# Side-chain requirements for a nanobody against a DUF4911 domain-containing protein

The target was a DUF4911 domain-containing protein from a Deltaproteobacteria bacterium: MVVTRRVTDVVPIYLALPPREIAYVKFVFESYEGVAVVRTLDRHAAHLVVLVAPDFEADARAVVRSLAGEGACAETGPPAGFDGDWLGPED

The starting binder was a 120-residue nanobody (VHH): QVQLQESGGGLVQAGGSLRLSCAASGSSISGYDVGWYRQAPGKEREFVAGITKYGEPVYADSVKGRFTISRDNDTVYLQMNSLKPEDTAVYYCAAHLWSYGPYGEHRSYWGQGTQVTVSS

The two are predicted to dock like this:
Amino acid sequence: MVVTRRVTDVVPIYLALPPREIAYVKFVFESYEGVAVVRTLDRHAAHLVVLVAPDFEADARAVVRSLAGEGACAETGPPAGFDGDWLGPED
Amino acid sequence: QVQLQESGGGLVQAGGSLRLSCAASGSSISGYDVGWYRQAPGKEREFVAGITKYGEPVYADSVKGRFTISRDNDTVYLQMNSLKPEDTAVYYCAAHLWSYGPYGEHRSYWGQGTQVTVSS
């Protein structure tokens, strides 16, 4: 099933962080019921994606700003070549 | 204001167990997310385990399978089994108020810490 990863269905926020912070960041986002799902993209390089329900984008970005202010993570763009589907043809 | 007091630390041999408690006074923490953190000399403080206001536990990879976090209203427990010398640190609990929304409040209250020393 391919529908679950469409950008229009969720808002992805990509994070880079030290491996030791992965559990902490998941803990923070799990404290907000129904706002986001956190997925590990690369366990060794400690890249995460936060998949945010569209109605909660402002809330999730506030959480990311708070975490970045603590030095726990940094927001990045989509990793080069990570999800090739975002480079698909535009028609 | 929330005031937290850790207890249950001490000296234990490798392979042993300790149970840490984080007790709140002044105000209830039943609506707070509570985390355990540790800091060894010369190292940065690191997240060990947390339990959300909904009761969902989260563990750092280094303690998964050995530590169990639980909560009982205004007290949070960390059961630490199969302790290793690498677990030696001061352990802190923190109660977090992480509200969402554009005007959400992000506030944390920290305990004073309890020493855990694991000898080989």

Numbering runs sequentially along each chain, without antibody conventions. All structures and binding outcomes came from computed models, not measurements.

The site included a target helix bearing Ala23, Tyr24, Phe27, Val28 and Glu30, the following loop from Ser31 to Glu33, and Asp59 and Ser66 further along the chain. The nanobody met it with its framework and all three complementarity-determining regions (CDRs). At each step, a script mutated the best design so far, called the reference.

## 1. W98Y

Binder Trp98, in CDR3, lay against target Tyr24, Phe27, Val28, Ser31 and Tyr32. Its mutation to tyrosine was predicted to be harmful. The smaller ring kept only Tyr32, suggesting that the broad indole was needed to span this surface.

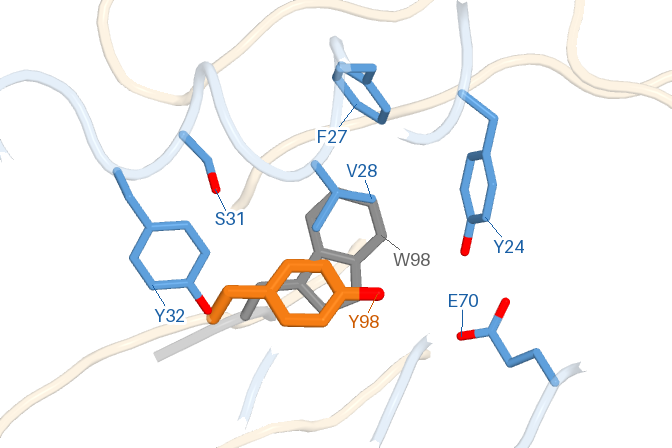
W98Y with target Tyr24, Phe27, Val28, Ser31 and Tyr32, showing the old side chain in gray, the new in orange and the target in blue. Only one of the repeated predictions is pictured each time, with dashes for its possible hydrogen bonds; the text follows the consensus of the predictions, so the two can differ.

## 2. V34I

Binder Val34, in CDR1, only grazed target Phe27. Isoleucine was predicted to be harmless but no better, so valine stayed. The contact remained marginal, the added carbon apparently contributing little.

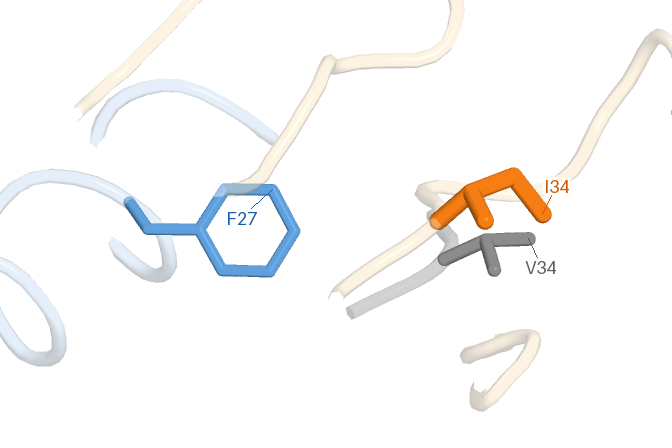
V34I beside target Phe27.

## 3. G101F

Binder Gly101, in CDR3, made a backbone hydrogen bond to target Asp59. The phenylalanine variant outperformed in silico and became the reference. Phe101 itself found no stable contact, but binder Tyr54 and Trp98 gained hydrogen bonds to target Glu33 and Ser31, respectively. The benefit may have been indirect, through loop shape.

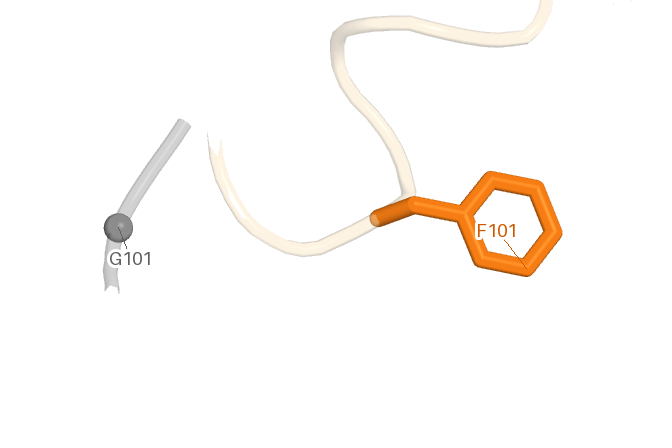
G101F, with the old binder superposed on the new pose and no target residue within drawing range.

## 4. G35R and G104D

Binder Gly35 (CDR1) brushed target Phe27, and the backbone of Gly104 (CDR3) hydrogen-bonded to target Ser66. Together, the mutations were computed to be highly unfavorable. No reliable pose emerged; either charged side chain may have lacked room where glycine had fitted.

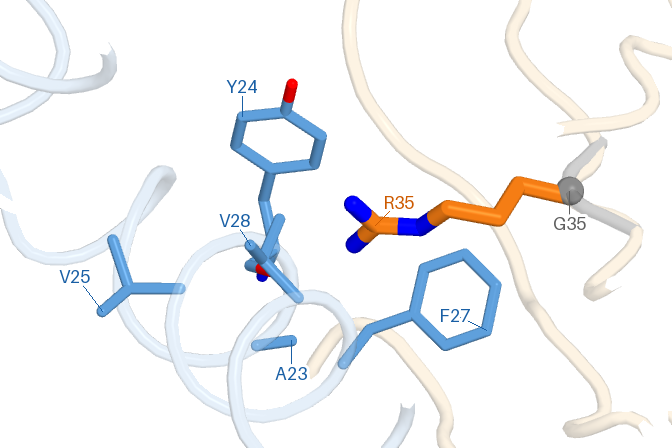
G35R placed on the reference pose, near target Ala23, Tyr24, Phe27 and Val28.

## 5. V34W and H106L

Binder Val34 was at the margin of target Phe27, while His106 (CDR3) hydrogen-bonded to target Ser66. The double mutant underperformed severely in silico. Trp34 gained no packing, Leu106 merely skimmed target Ser66 and Glu70, and binder Tyr54 lost its bond to Glu33. Either the bulk at 34 or the lost polarity at 106 could have been responsible.

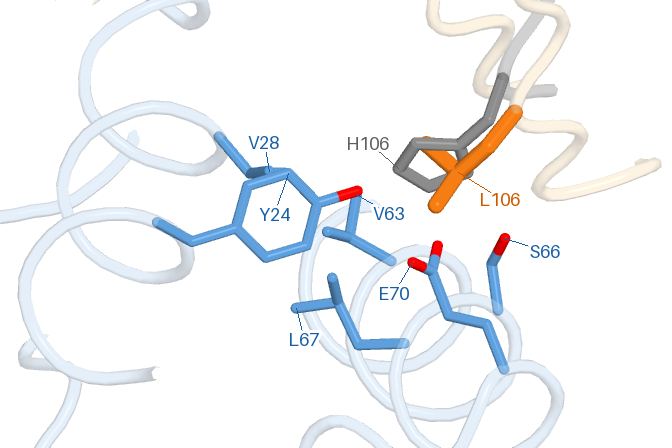
H106L among target Tyr24, Val28, Ser66 and Glu70.

## 6. G50E

Binder Gly50, in CDR2, lightly touched target Phe27. Glutamate alone was predicted to be very harmful. The complex could not be modeled with confidence, plausibly because a carboxylate was crowded against the aromatic ring.

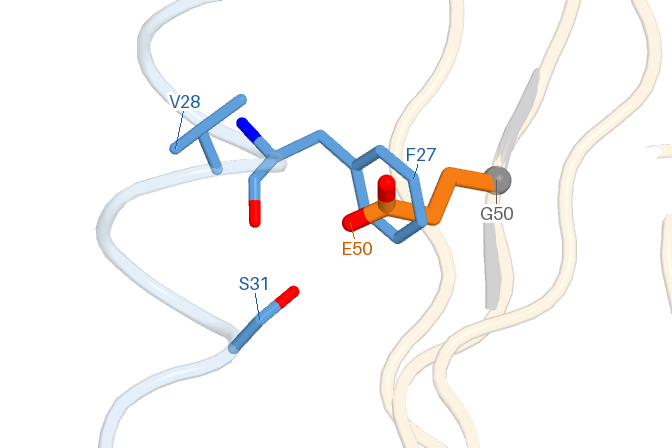
G50E placed on the reference pose, near target Phe27, Val28 and Ser31.

## 7. D33F and I51V

Binder Asp33 (CDR1) rested on target Phe27 and Ser31, and Ile51 (CDR2) scarcely reached Phe27. The pair was computed to be strongly unfavorable, leaving no dependable pose. Crowding by the new ring was a possible cause, although neither mutation was tested alone.

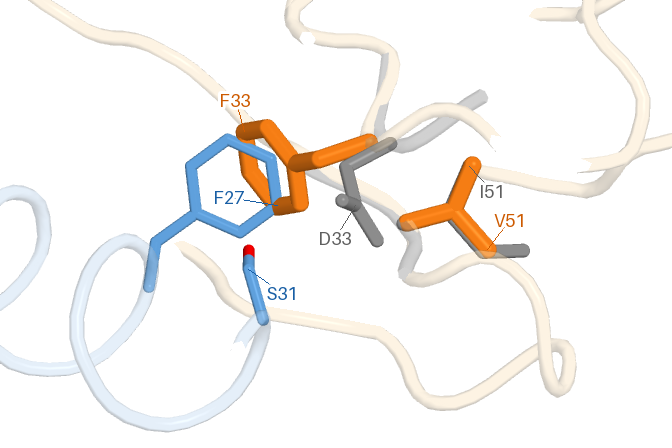
D33F and I51V placed on the reference pose, beside target Phe27 and Ser31.

## 8. E56K and H106R

Binder Glu56 (CDR2), initially near the like-charged target Glu30, now had no persistent partner; His106 still bonded to target Ser66. These mutations were predicted to be helpful, and both entered the reference. Lys56 formed a salt bridge with Glu30. Arg106 formed another with target Glu70, hydrogen-bonded to Tyr24 and Ser66, and leaned on Val28. Charge complementarity probably outweighed the hydrogen bonds lost by binder Tyr54 and Trp98, though the credit could not be divided.

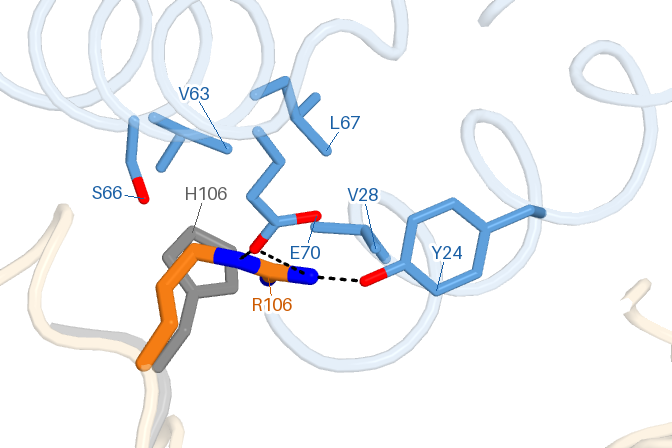
H106R among target Tyr24, Val28, Ser66 and Glu70.

## 9. P57L and Y100G

Neither binder Pro57 (CDR2) nor Tyr100 (CDR3) held a lasting contact in the reference. The combination was computed to be favorable and was carried forward. Leu57 stayed off the target, and Gly100 just reached target Tyr32. Elsewhere, binder Asp33 and Thr52 gained contacts with Ser31, and Tyr54 with Tyr32, while Trp98 left Tyr24 and Phe27. Added backbone freedom may have let the loops resettle.

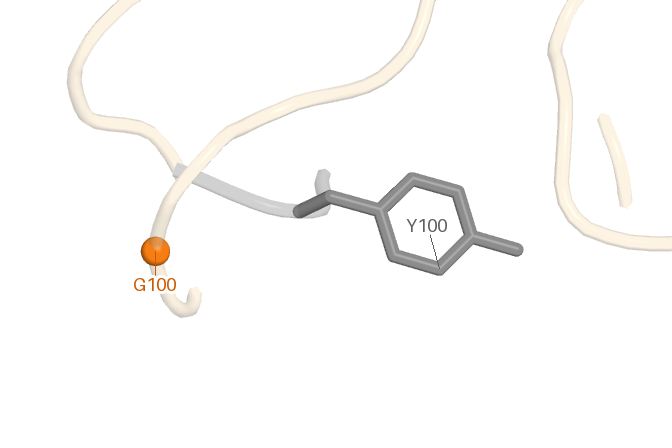
Y100G, with the old binder superposed on the new pose and no target residue nearby.

## 10. D33E and Y103A

Binder Asp33 touched target Phe27 and hydrogen-bonded to Ser31. Tyr103 (CDR3) bonded to the backbone of target Phe29 and nestled against Phe29, Val35, Asp59, Ala60 and Val63. The variant underperformed badly in silico. Glu33 reproduced the aspartate's contacts, whereas Ala103 kept almost none of the tyrosine's, and binder Pro102 left target Val35 and Phe56. The missing ring was therefore the likelier cause.

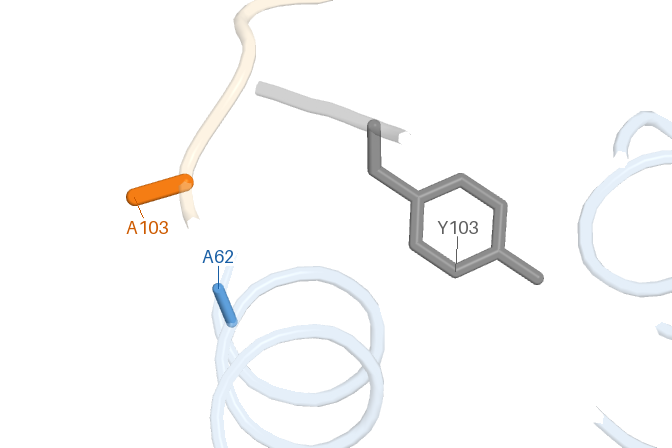
Y103A near target Ala62, with the old binder superposed on the new pose.

## 11. G35T and F101I

Binder Gly35 bordered target Phe27, and Phe101 by now lay against target Tyr32, Val35 and Phe56. The predicted effect was very harmful. Thr35 reached Phe27, but binder His96 lost that contact and Ile101 held no partner. Threonine may have displaced its neighbor, or branched isoleucine may have been a poor substitute for a flat ring.

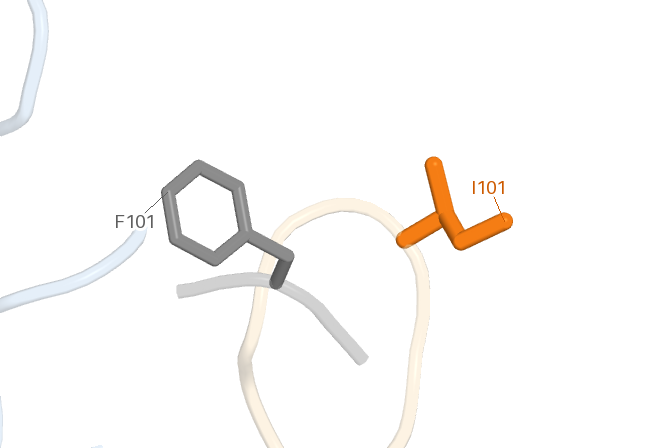
F101I, with the old binder superposed on the new pose and no target residue in range.

## 12. T52I and Y54F

In CDR2, binder Thr52 contacted target Phe27 and Ser31, and Tyr54 contacted target Tyr32 and Glu33. Replacing both was computed to be markedly unfavorable. Ile52 retained only Phe27, and Phe54 hardly met the target. Each mutation removed a hydroxyl, suggesting that this partly polar loop suited polar partners.

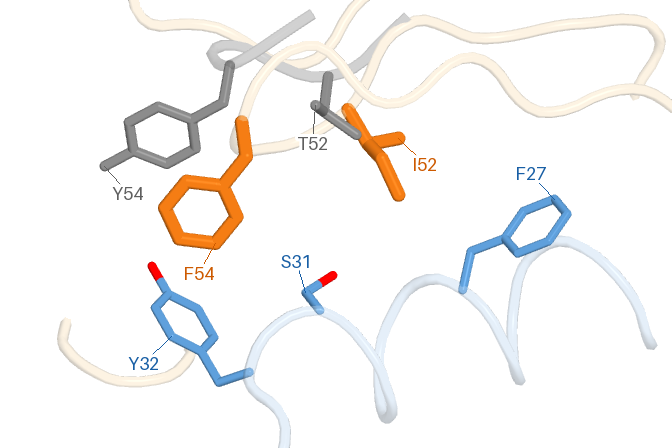
T52I and Y54F with target Phe27, Ser31 and Tyr32, the old binder superposed on the new pose.

## 13. Y54R and R106M

Binder Tyr54 lay along target Tyr32 and Glu33, while Arg106 now hydrogen-bonded to target Tyr24. This variant underperformed in silico. Arg54 gained a salt bridge to Glu33 and a hydrogen bond to the Ser31 backbone but left Tyr32, and Met106 engaged nothing consistently. The new bonds apparently did not repay the losses.

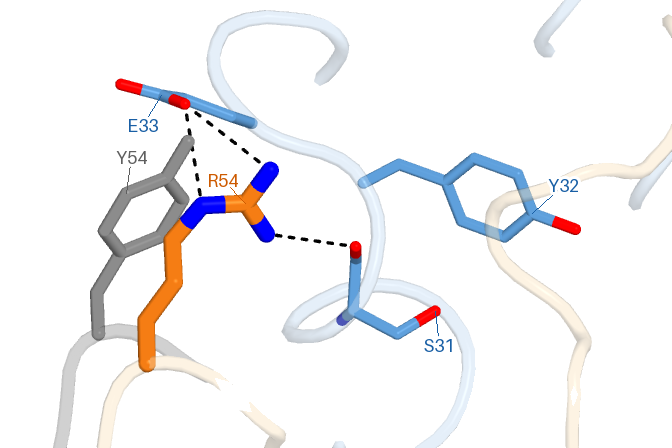
Y54R facing target Ser31, Tyr32 and Glu33.

## 14. G50L and F101Y

Binder Gly50 adjoined target Phe27, and Phe101 covered target Tyr32, Val35 and Phe56. The mutations were predicted to be severely harmful. The pose shifted: binder Leu50 and Asp33 met target Tyr24, Asp33 abandoned Phe27 and Ser31, and Tyr101 kept only Tyr32. Bulk at 50 may have forced the move, although the added hydroxyl could have contributed.

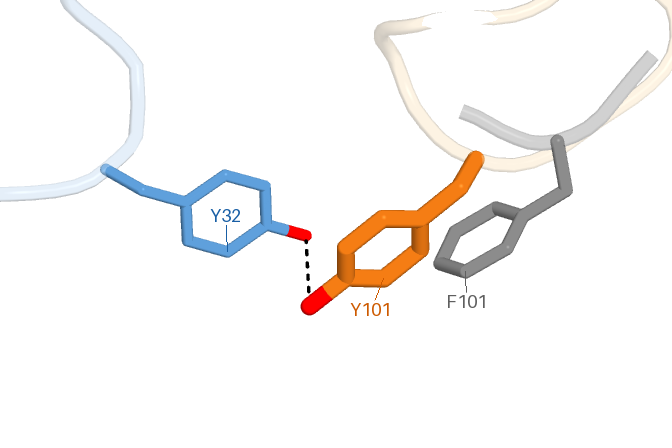
F101Y beside target Tyr32, with the old binder superposed on the new pose.

## 15. Y103G

Binder Tyr103 sat among target Phe29, Val35, Asp59, Ala60 and Val63. Removing its side chain was computed to be unfavorable. Gly103 only brushed target Asp59 and Ala62, and binder Phe101 lost Phe56, suggesting that the tyrosine also steadied its neighbors.

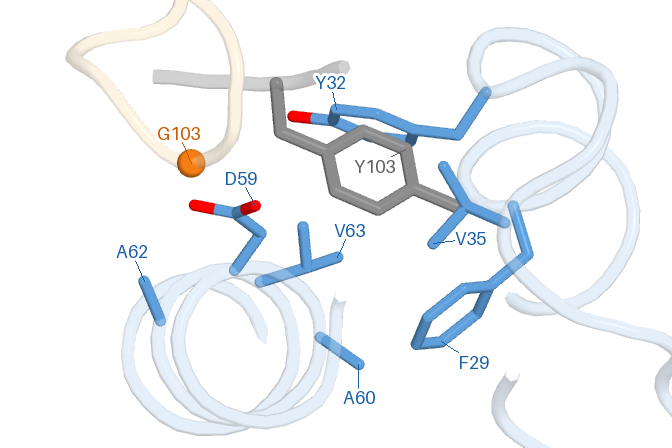
Y103G with target Phe29, Val35, Asp59, Ala60 and Val63.

## 16. Y103R

Binder Tyr103, with its hydrogen bond to the target Phe29 backbone, was next exchanged for arginine. This was predicted to be harmful. Arg103 formed no stable contact, even with target Asp59, and binder Pro102 left Val35 and Phe56. Size alone seemingly could not replace the ring in this largely nonpolar patch.

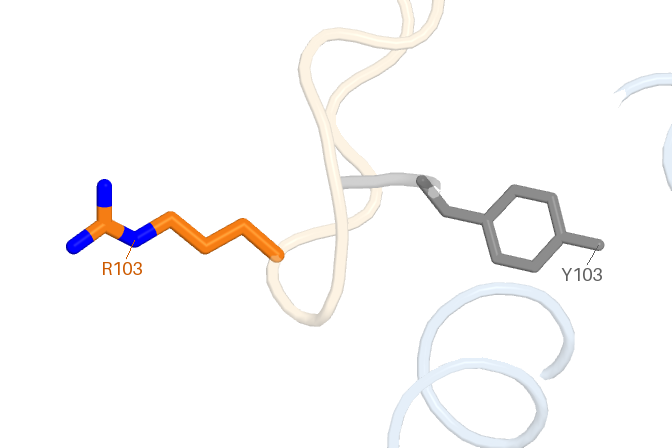
Y103R, with the old binder superposed on the new pose and no target residue close by.

## 17. K56I and P102R

Binder Lys56 paired with target Glu30, and Pro102 (CDR3) rested on target Val35, Phe56 and Asp59. In silico, the double mutant underperformed. Ile56 touched Glu30 but could not form a salt bridge, while Arg102 found no partner and binder Phe101 lost Tyr32. Lost charge pairing and a looser CDR3 were both plausible explanations.

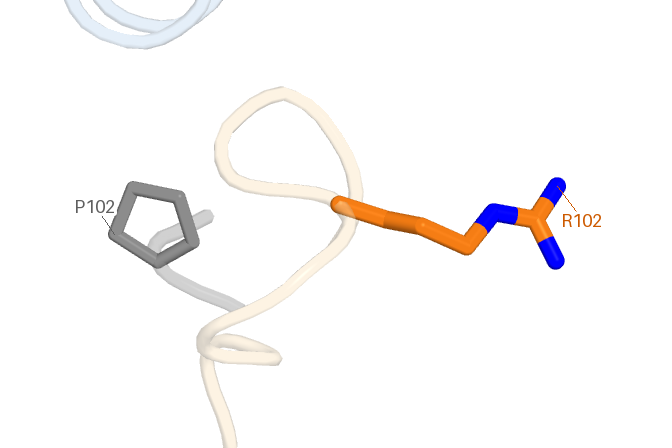
P102R, with the old binder superposed on the new pose and no target residue within range.

## 18. G50T and G100Y

Binder Gly50 and Gly100 made glancing contacts with target Phe27 and Tyr32, respectively. The pair was computed to be highly unfavorable and gave no trustworthy pose. Earlier references had accommodated Tyr100, so crowding at 50 seemed the stronger explanation, though it was not isolated.

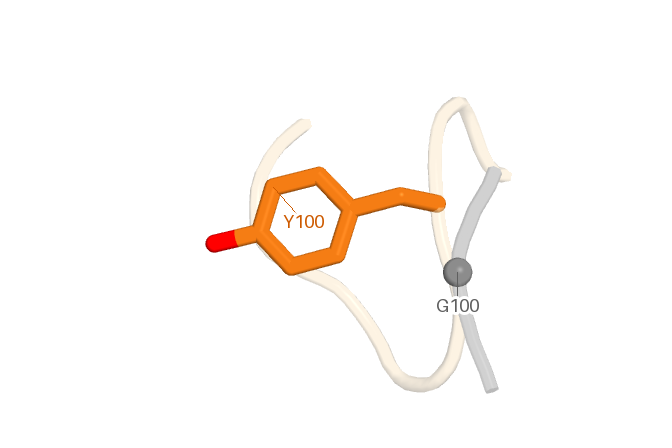
G100Y, with no target residue near enough to draw.

## The resulting design

The best design, from step 9, carried E56K, P57L, Y100G, G101F and H106R: QVQLQESGGGLVQAGGSLRLSCAASGSSISGYDVGWYRQAPGKEREFVAGITKYGKLVYADSVKGRFTISRDNDTVYLQMNSLKPEDTAVYYCAAHLWSGFPYGERRSYWGQGTQVTVSS

It far outperformed the starting nanobody in silico, and its interface was modeled with confidence.

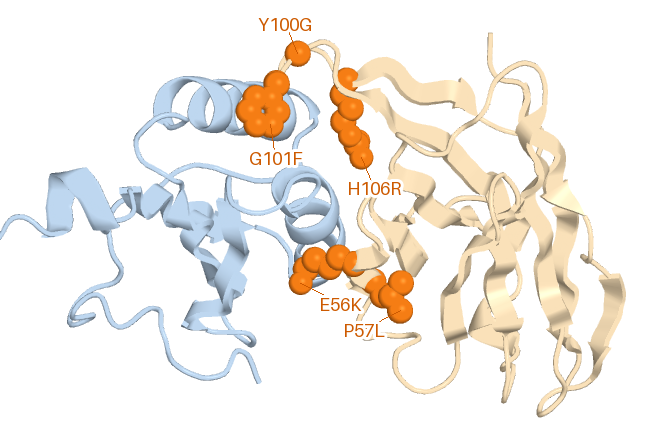
The final complex, with the target in pale blue, the binder in pale orange and mutated side chains as orange spheres.

## What the predictions favored

The predictions favored aromatic cover of the target's nonpolar surface. Binder Tyr37, Phe47 and His96 lay against the helix bearing target Tyr24 and Phe27, while Trp98 spanned Val28, Tyr32 and Val63. Binder Phe101, Pro102 and Tyr103 gathered around target Val35, with the tyrosine also bonding to the Phe29 backbone. Single mutations supported tryptophan at 98, phenylalanine at 101 and tyrosine at 103.

Around this core, the models favored polar partners: binder Asp33, Thr52, Lys53 and Tyr54 along the target loop from Ser31 to Glu33, lysine at 56 opposite Glu30, and arginine at 106 near Tyr24. Evidence here came from contacts and paired mutations, and was less certain.

The predictions argued against shrinking the aromatic anchors at binder positions 98 and 103, stripping polarity from the rim, and enlarging Gly35 or Gly50. Both glycines sat beside target Phe27, and every variant that gave either a side chain was computed to be much less favorable.